User: The target is tumor necrosis factor ligand superfamily member 13-like, from Otophysi.

Target sequence: MAEITQRSRPLDTARDEGGICCDSAVCYGASGYHRFPERRTHAAGRDKRDVTKQRKRREKRHTFLHLVPVSSQSYNGHDTTVLSWAVGQSRGQGLQVSADTVTVEAEGTYFIYSQVLYKDTTWVMGHVITKRLKGAETKLMKCLKSMPSNVSQPLNTCYTAGIYFLESGSTLQLSVPRKSAELILTAHTTFMGLFNI

Starting binder: MRKFRITLKGLPKDSLQNNNYISSDLRIEEENVDEKTTHILIIPFKDDEKSDRIVQEIADQIKAFLDDDETLTLEEIEN

Modelled complex:
Amino acid sequence: MAEITQRSRPLDTARDEGGICCDSAVCYGASGYHRFPERRTHAAGRDKRDVTKQRKRREKRHTFLHLVPVSSQSYNGHDTTVLSWAVGQSRGQGLQVSADTVTVEAEGTYFIYSQVLYKDTTWVMGHVITKRLKGAETKLMKCLKSMPSNVSQPLNTCYTAGIYFLESGSTLQLSVPRKSAELILTAHTTFMGLFNI
Amino acid sequence: MRKFRITLKGLPKDSLQNNNYISSDLRIEEENVDEKTTHILIIPFKDDEKSDRIVQEIADQIKAFLDDDETLTLEEIEN
């Protein structure tokens, strides 16, 4: 009984529910046996609109932004390498990216994830996602990974994810706290993204 | 054999991923002391200047990720 087949019917194929309705509107409001309906009648209009509104509320429609890497760069005087992004996939409004900066226009709670593939001949690599808002700066997320040794081409990834509330105007930037870090910018292995929950 | 300990305070446990490994020069082991304190043990195979430099490099590389309220200390310890 919990599974009502009617709820699985595609809305656009909801035919006239047999109703009657002639232009369905029939029933209400006709005098005699033909009353109808009315125009607009009653029931049908209401139900369809109501169902559509309810389905929109029940669908999980996340605003999301999934980014793929374009380049990395170090600035003179800084011991960091910053990644710049392009949109891989996106939906909705309220999240933008420009070069190395993600801007959160729609405040909310977000699932944030990132992975970077490193090819560095060193001991420890990783990345930081820094949140900035109104002049304040926080290392919101950190991913630290030891690198393999005893190999001529060491490779490793660091993946991290978390859930954070972000105010409107917050920006996010992914950086590696190492000058001229050696990274592999392949979209399947280096990426960053977020979606509201 | 000499042992060095890096103590990280203020970071969640398991913040350094994949930190139990061996190289031709040393072995690294991790133990979490509590939710916000991690020890990283570094055990070089040789007692030489190269090993001292590598130990310091590892400490410096980890330190680069820390916020102001997070700390790293490095000390040599006995067995």

All structures here, and all verdicts on whether binding rises, falls or holds, are computed rather than measured.

What happens when the binder's Leu16 goes to Val and Asn19 to Ile?

Expert: The result is a predicted gain, and this mutant becomes the current lead. In this binder loop, Val16 still touches the target's Leu144 but no longer its Lys145. Asn19 had no stable contact, whereas Ile19 rests against target Ser146. That added packing may help, though neither mutation is tested alone.

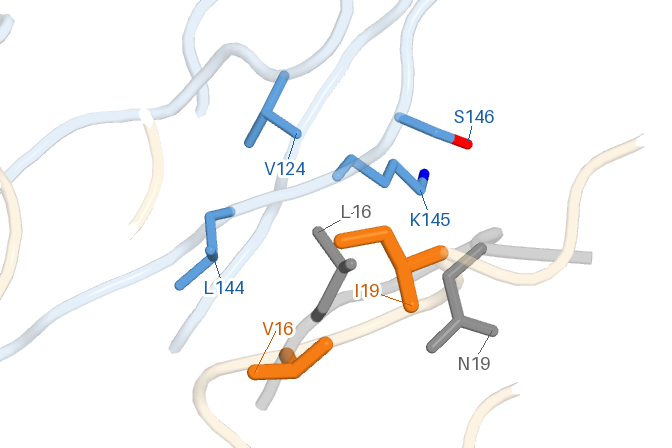
Leu16 to Val and Asn19 to Ile near target Val124, Leu144, Lys145 and Ser146, with old side chains gray, new ones orange and the target's residues blue. Only one of the repeated predictions is pictured each time, with dashes for its possible hydrogen bonds; a bond that most other predictions lack is treated as absent in the text.

User: What about Tyr21 to Ile with Phe65 to Gln?

Expert: This mutant is predicted to bind far more weakly. Tyr21 lay along the target's Trp123, Ser146, Pro148 and Ser149, while Ile21 reaches only Ser146. In the binder's helix, Gln65 keeps target Leu144 and Pro177 and adds Val128, but loses Met125, Gly126 and His127. A polar amide probably replaces the broad phenyl ring poorly.

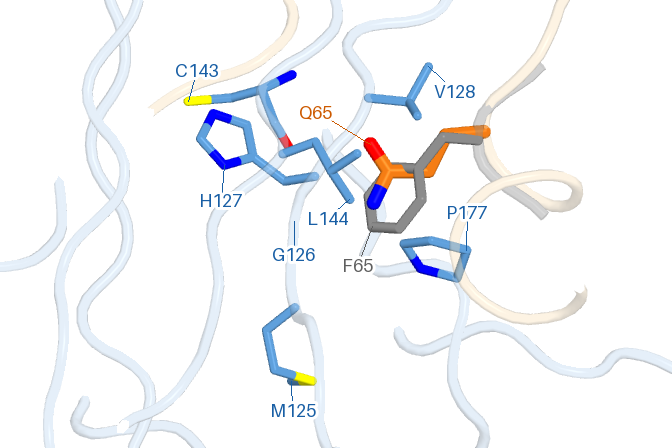
Phe65 to Gln, with target Met125 through Val128, Leu144 and Pro177.

User: And Leu66 to Phe with Glu70 to Asn, in the loop after the helix?

Expert: The pair is computed to be unfavorable. Position 66 hydrogen-bonds to target Lys139 through its backbone with either side chain. Neutral Asn70 turns a salt bridge with target Lys142 into a hydrogen bond, which may account for the loss.

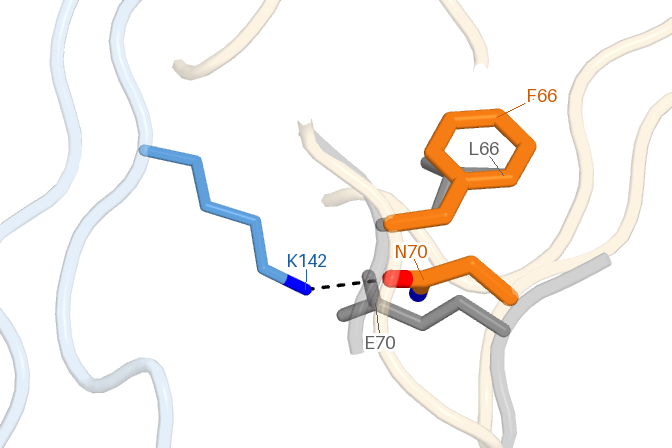
Leu66 to Phe and Glu70 to Asn, with target Lys142.

User: How do Ser15 to Ala and Asp67 to Lys fare?

Expert: They bring a predicted loss. Ala15 preserves serine's contact with target Lys142 and its backbone bond to Leu144. Asp67 hydrogen-bonded to the backbone of target Lys139, but Lys67 only grazes that area. A positive charge may be unwelcome beside those target lysines.

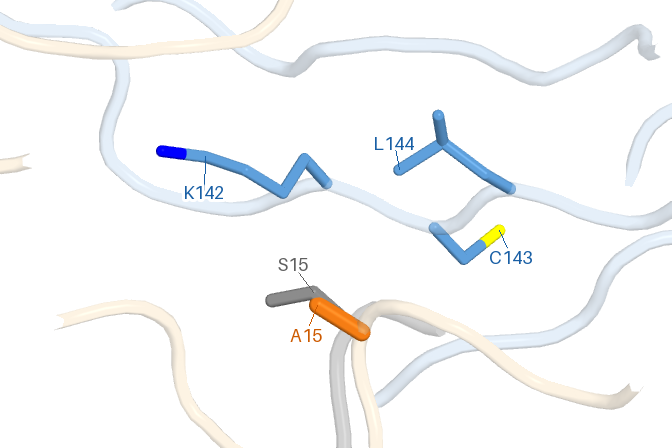
Ser15 to Ala, with target Lys142, Cys143 and Leu144.

User: What do Ser23 to Arg and Asp67 to His do?

Expert: Together they are predicted to be very damaging. Arg23 lies against the target's Trp123 and hydrogen-bonds to its Ser149, both of which serine merely brushed. However, His67 loses the hydrogen bond to target Lys139, and binder Gln17 loses its hold on target Cys143, Lys145 and Cys158. Those losses may outweigh arginine's additions.

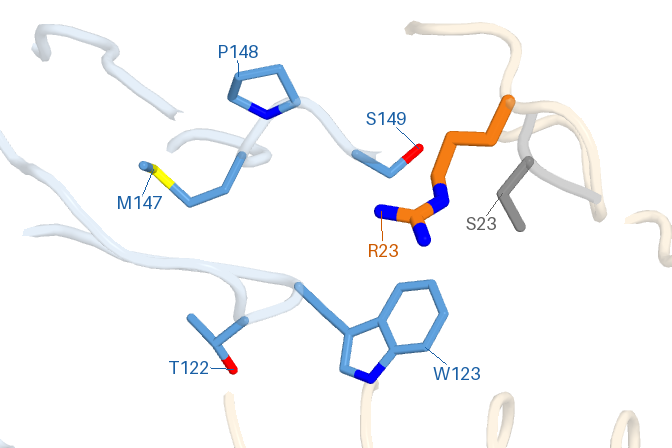
Ser23 to Arg, with target Trp123, Pro148 and Ser149.

User: Suppose Tyr21 goes to Val and Gln61 to Glu?

Expert: This mutant is predicted to bind more tightly and takes over as the current lead. Val21 gives up tyrosine's packing and its hydrogen bonds to target Ser149. On the helix, Glu61 retains hydrogen bonds to the target backbone at Trp123 and Val124 and adds a salt bridge with Arg178. The charge pairing may contribute, although its share cannot be separated from valine's.

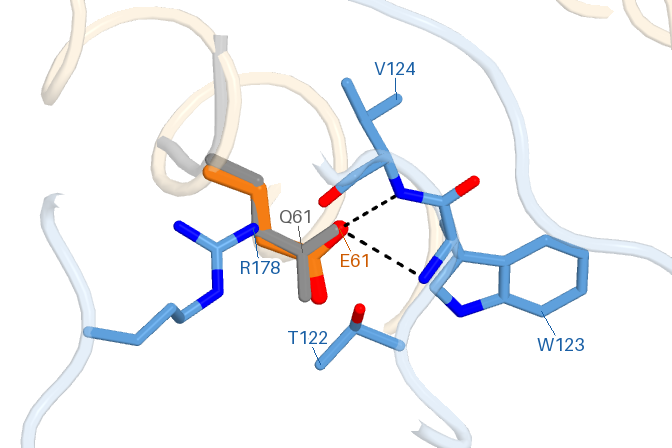
Gln61 to Glu, with target Thr122, Trp123, Val124 and Arg178.

User: What about Val21 to Ile with Leu26 to Ser?

Expert: That combination is predicted to be harmful. Ile21 sits more closely against the target's Trp123 and Ser146 than valine did, but Ser26, on a binder strand, loses leucine's contact with Trp123. The large indole ring probably prefers a nonpolar neighbor there.

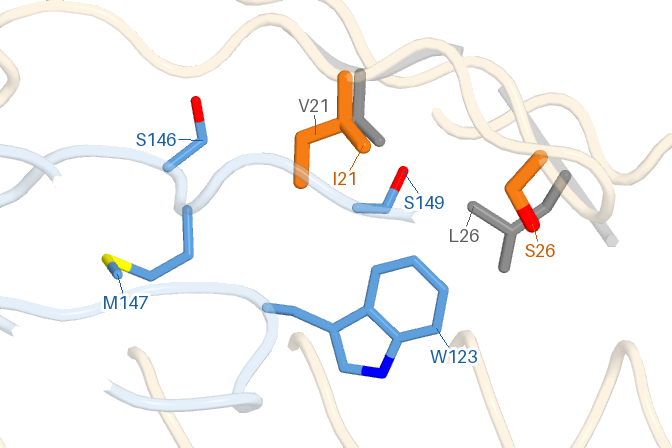
Val21 to Ile and Leu26 to Ser, with target Trp123, Ser146, Met147 and Ser149.

User: And Ile22 to Glu with Asp67 to Ser?

Expert: These are predicted to be advantageous, and both join the current lead. Loop position 22 keeps its backbone hydrogen bond to target Ser149, while Ser67 leaves target Lys139 to hydrogen-bond with Lys142. The new bond may help, but the contacts offer no clear explanation.

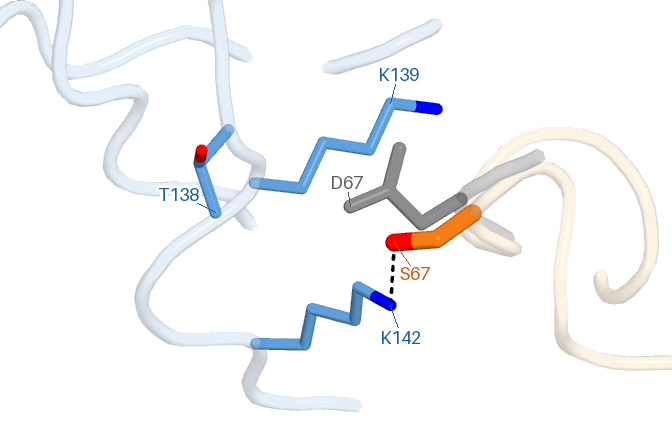
Asp67 to Ser, with target Thr138, Lys139 and Lys142.

User: How about Val16 to Met and Gln17 to Ser?

Expert: A large loss is predicted. Met16 makes fuller contact with target Leu144, and Ser17 keeps the backbone bond to that residue. But serine appears too short to reproduce glutamine's packing against the target's Cys143, Lys145 and Cys158. Binder Asn18 also loses its backbone pairing with target Ser146.

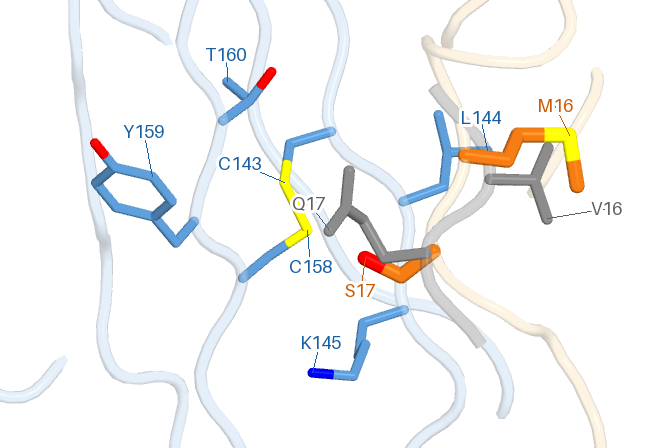
Val16 to Met and Gln17 to Ser, with target Cys143, Leu144, Lys145 and Cys158.

User: What comes of Ser15 to Phe with Asn18 to Ser?

Expert: Weaker binding is predicted. Phe15 spreads over target Lys142, Cys143 and Leu144, but lacks the hydroxyl to hydrogen-bond with the Lys142 backbone. Ser18 keeps the backbone pairing with target Ser146 yet loses asparagine's contact with Lys145. Either loss could matter.

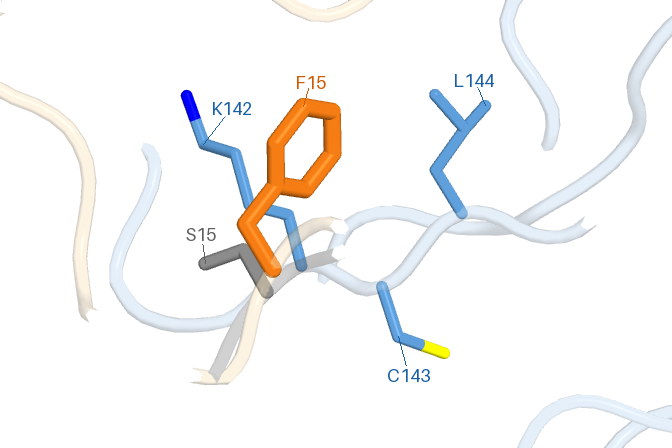
Ser15 to Phe, with target Lys142, Cys143 and Leu144.

User: What about Ile28 to Gln and Phe65 to Asn?

Expert: They are computed to be strongly unfavorable, and the binder shifts on the target. Strand residue Ile28 only skimmed target Trp123, and Gln28 has no lasting contact. Asn65 gains a backbone bond to target Lys142 but loses Met125, Gly126 and His127, as Gln65 did. This again suggests that the patch suits a phenyl ring.

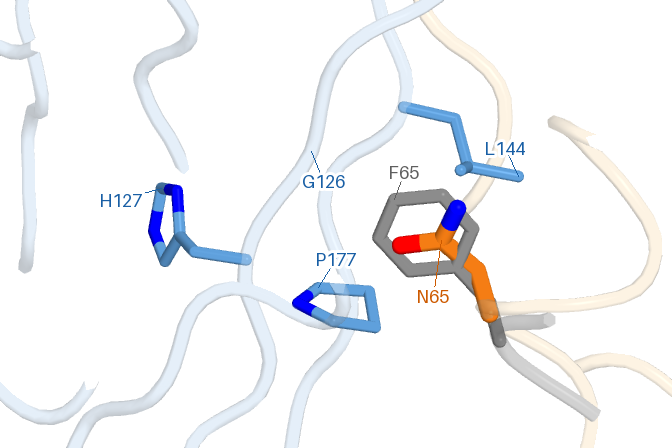
Phe65 to Asn, with the old binder laid onto the new pose beside target Gly126, His127, Leu144 and Pro177.

User: And Phe65 to Trp with Leu66 to Gln?

Expert: The predicted loss is large. No reliable binding arrangement emerges, so the new contacts cannot be read. Tryptophan may be too bulky for phenylalanine's site, or replacing Leu66 may unsettle the binder itself.

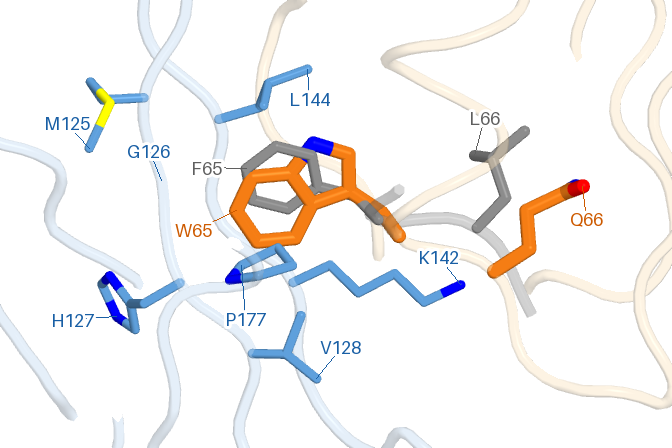
Phe65 to Trp and Leu66 to Gln, with target Met125 through Val128, Lys142, Leu144 and Pro177.

User: How do Ile54 to Thr and Ile58 to Gln fare in the helix?

Expert: This mutant is predicted to bind much more weakly. Both isoleucines leaned on the target's Trp123. Thr54 loses that contact, while Gln58 keeps it and adds hydrogen bonds. Those bonds apparently cannot make up for removing hydrophobic cover from the ring.

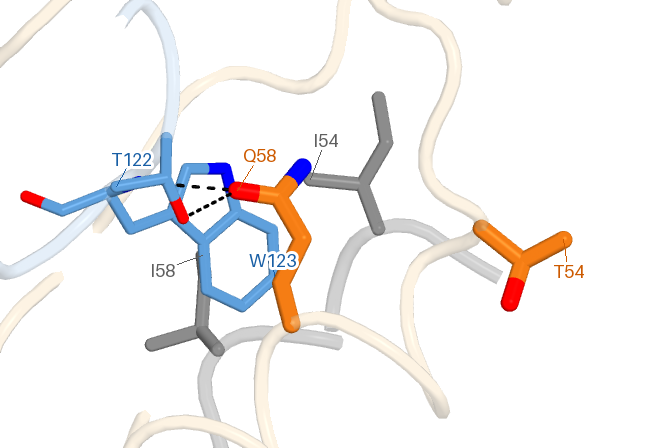
Ile54 to Thr and Ile58 to Gln, with target Thr122 and Trp123.

User: What happens with Gln17 to Leu and Ser67 to Thr?

Expert: They are predicted to be very harmful, and the binder settles into a different position. Leu17 touches only target Leu144, losing glutamine's backbone bond and its packing on Cys143, Lys145 and Cys158. Thr67 trades the hydrogen bond to target Lys142 for contact with Lys139. Like Ser17, Leu17 hints that glutamine's long, polar shape matters.

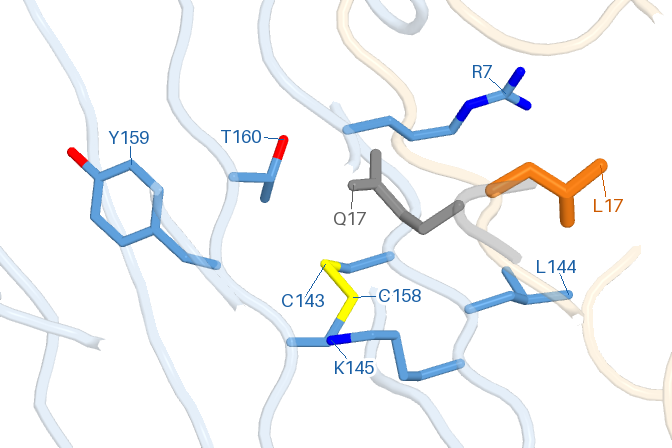
Gln17 to Leu, with target Cys143, Leu144, Lys145 and Cys158.

User: And Ser15 to Trp with Asn18 to Thr?

Expert: Expect a large predicted loss. Trp15 touches the target's Lys142 and Leu144 but loses serine's hydrogen bonds to them. Thr18 no longer bonds to target Ser146 and scarcely reaches Lys145. The binder loop probably fits this target strand less well.

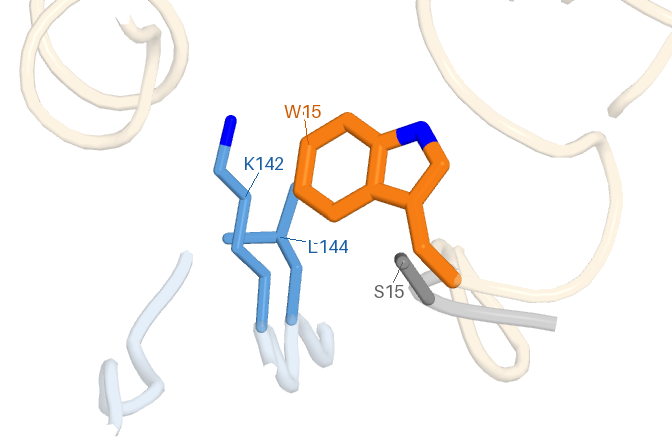
Ser15 to Trp, with target Lys142 and Leu144.

User: What about Asn20 to Asp with Val21 to Gly?

Expert: The pair is predicted to be damaging. Asp20 preserves the backbone hydrogen bond to target Ser146. Valine rests on target Trp123 in the current lead, and Gly21 loses that contact and may loosen the binder loop.

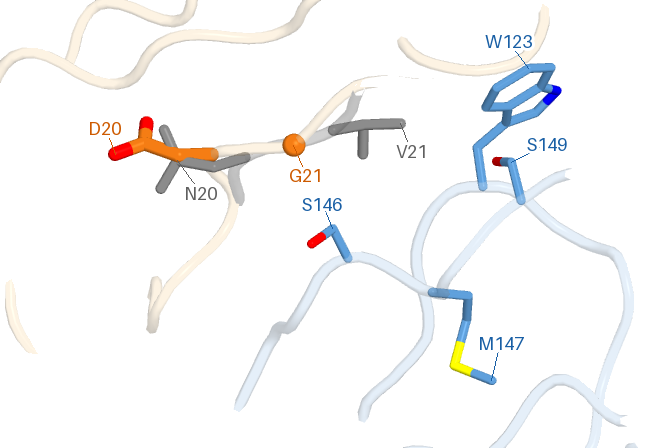
Asn20 to Asp and Val21 to Gly, with target Trp123, Ser146, Met147 and Ser149.

User: Which design is best overall?

Expert: It is the current lead, which carries Val16, Ile19, Val21, Glu22, Glu61 and Ser67. It is predicted to bind far more tightly than the starting binder, and its interface is modelled with confidence.

Its sequence is: MRKFRITLKGLPKDSVQNINVESSDLRIEEENVDEKTTHILIIPFKDDEKSDRIVQEIADEIKAFLSDDETLTLEEIEN

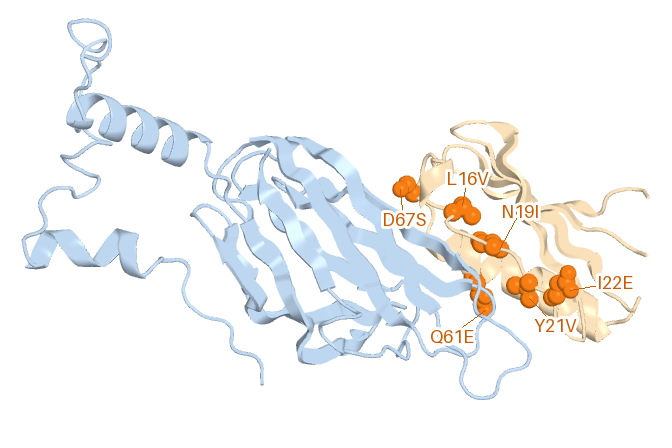
The final complex, with the target pale blue, the binder pale orange and the side chains that differ from the start as orange spheres.

User: What does this target want from a binder?

Expert: Every mutation was tested in a pair, so single-residue preferences are inferences. The predictions favor a binder loop that pairs its backbone with the target's Leu144 and Ser146, using small Ser15, polar Gln17 and Asn18, and nonpolar Ile19. They favor hydrophobic cover for target Trp123 from binder Val21, Leu26, Ile54 and Ile58, and binder Phe65 on the patch formed by target Met125 to His127, Leu144 and Pro177.

Among polar contacts, they favor binder Ser67 and acidic Glu70 beside target Lys142. Binder Glu61 bonds to the target backbone at Trp123 and Val124, though its salt bridge with Arg178 is absent from the final model.

In the binder, the predictions argue against aromatic bulk at 15, replacing Gln17 or Phe65, polar residues at 26, 54 and 58, and Lys, His or Thr at 67.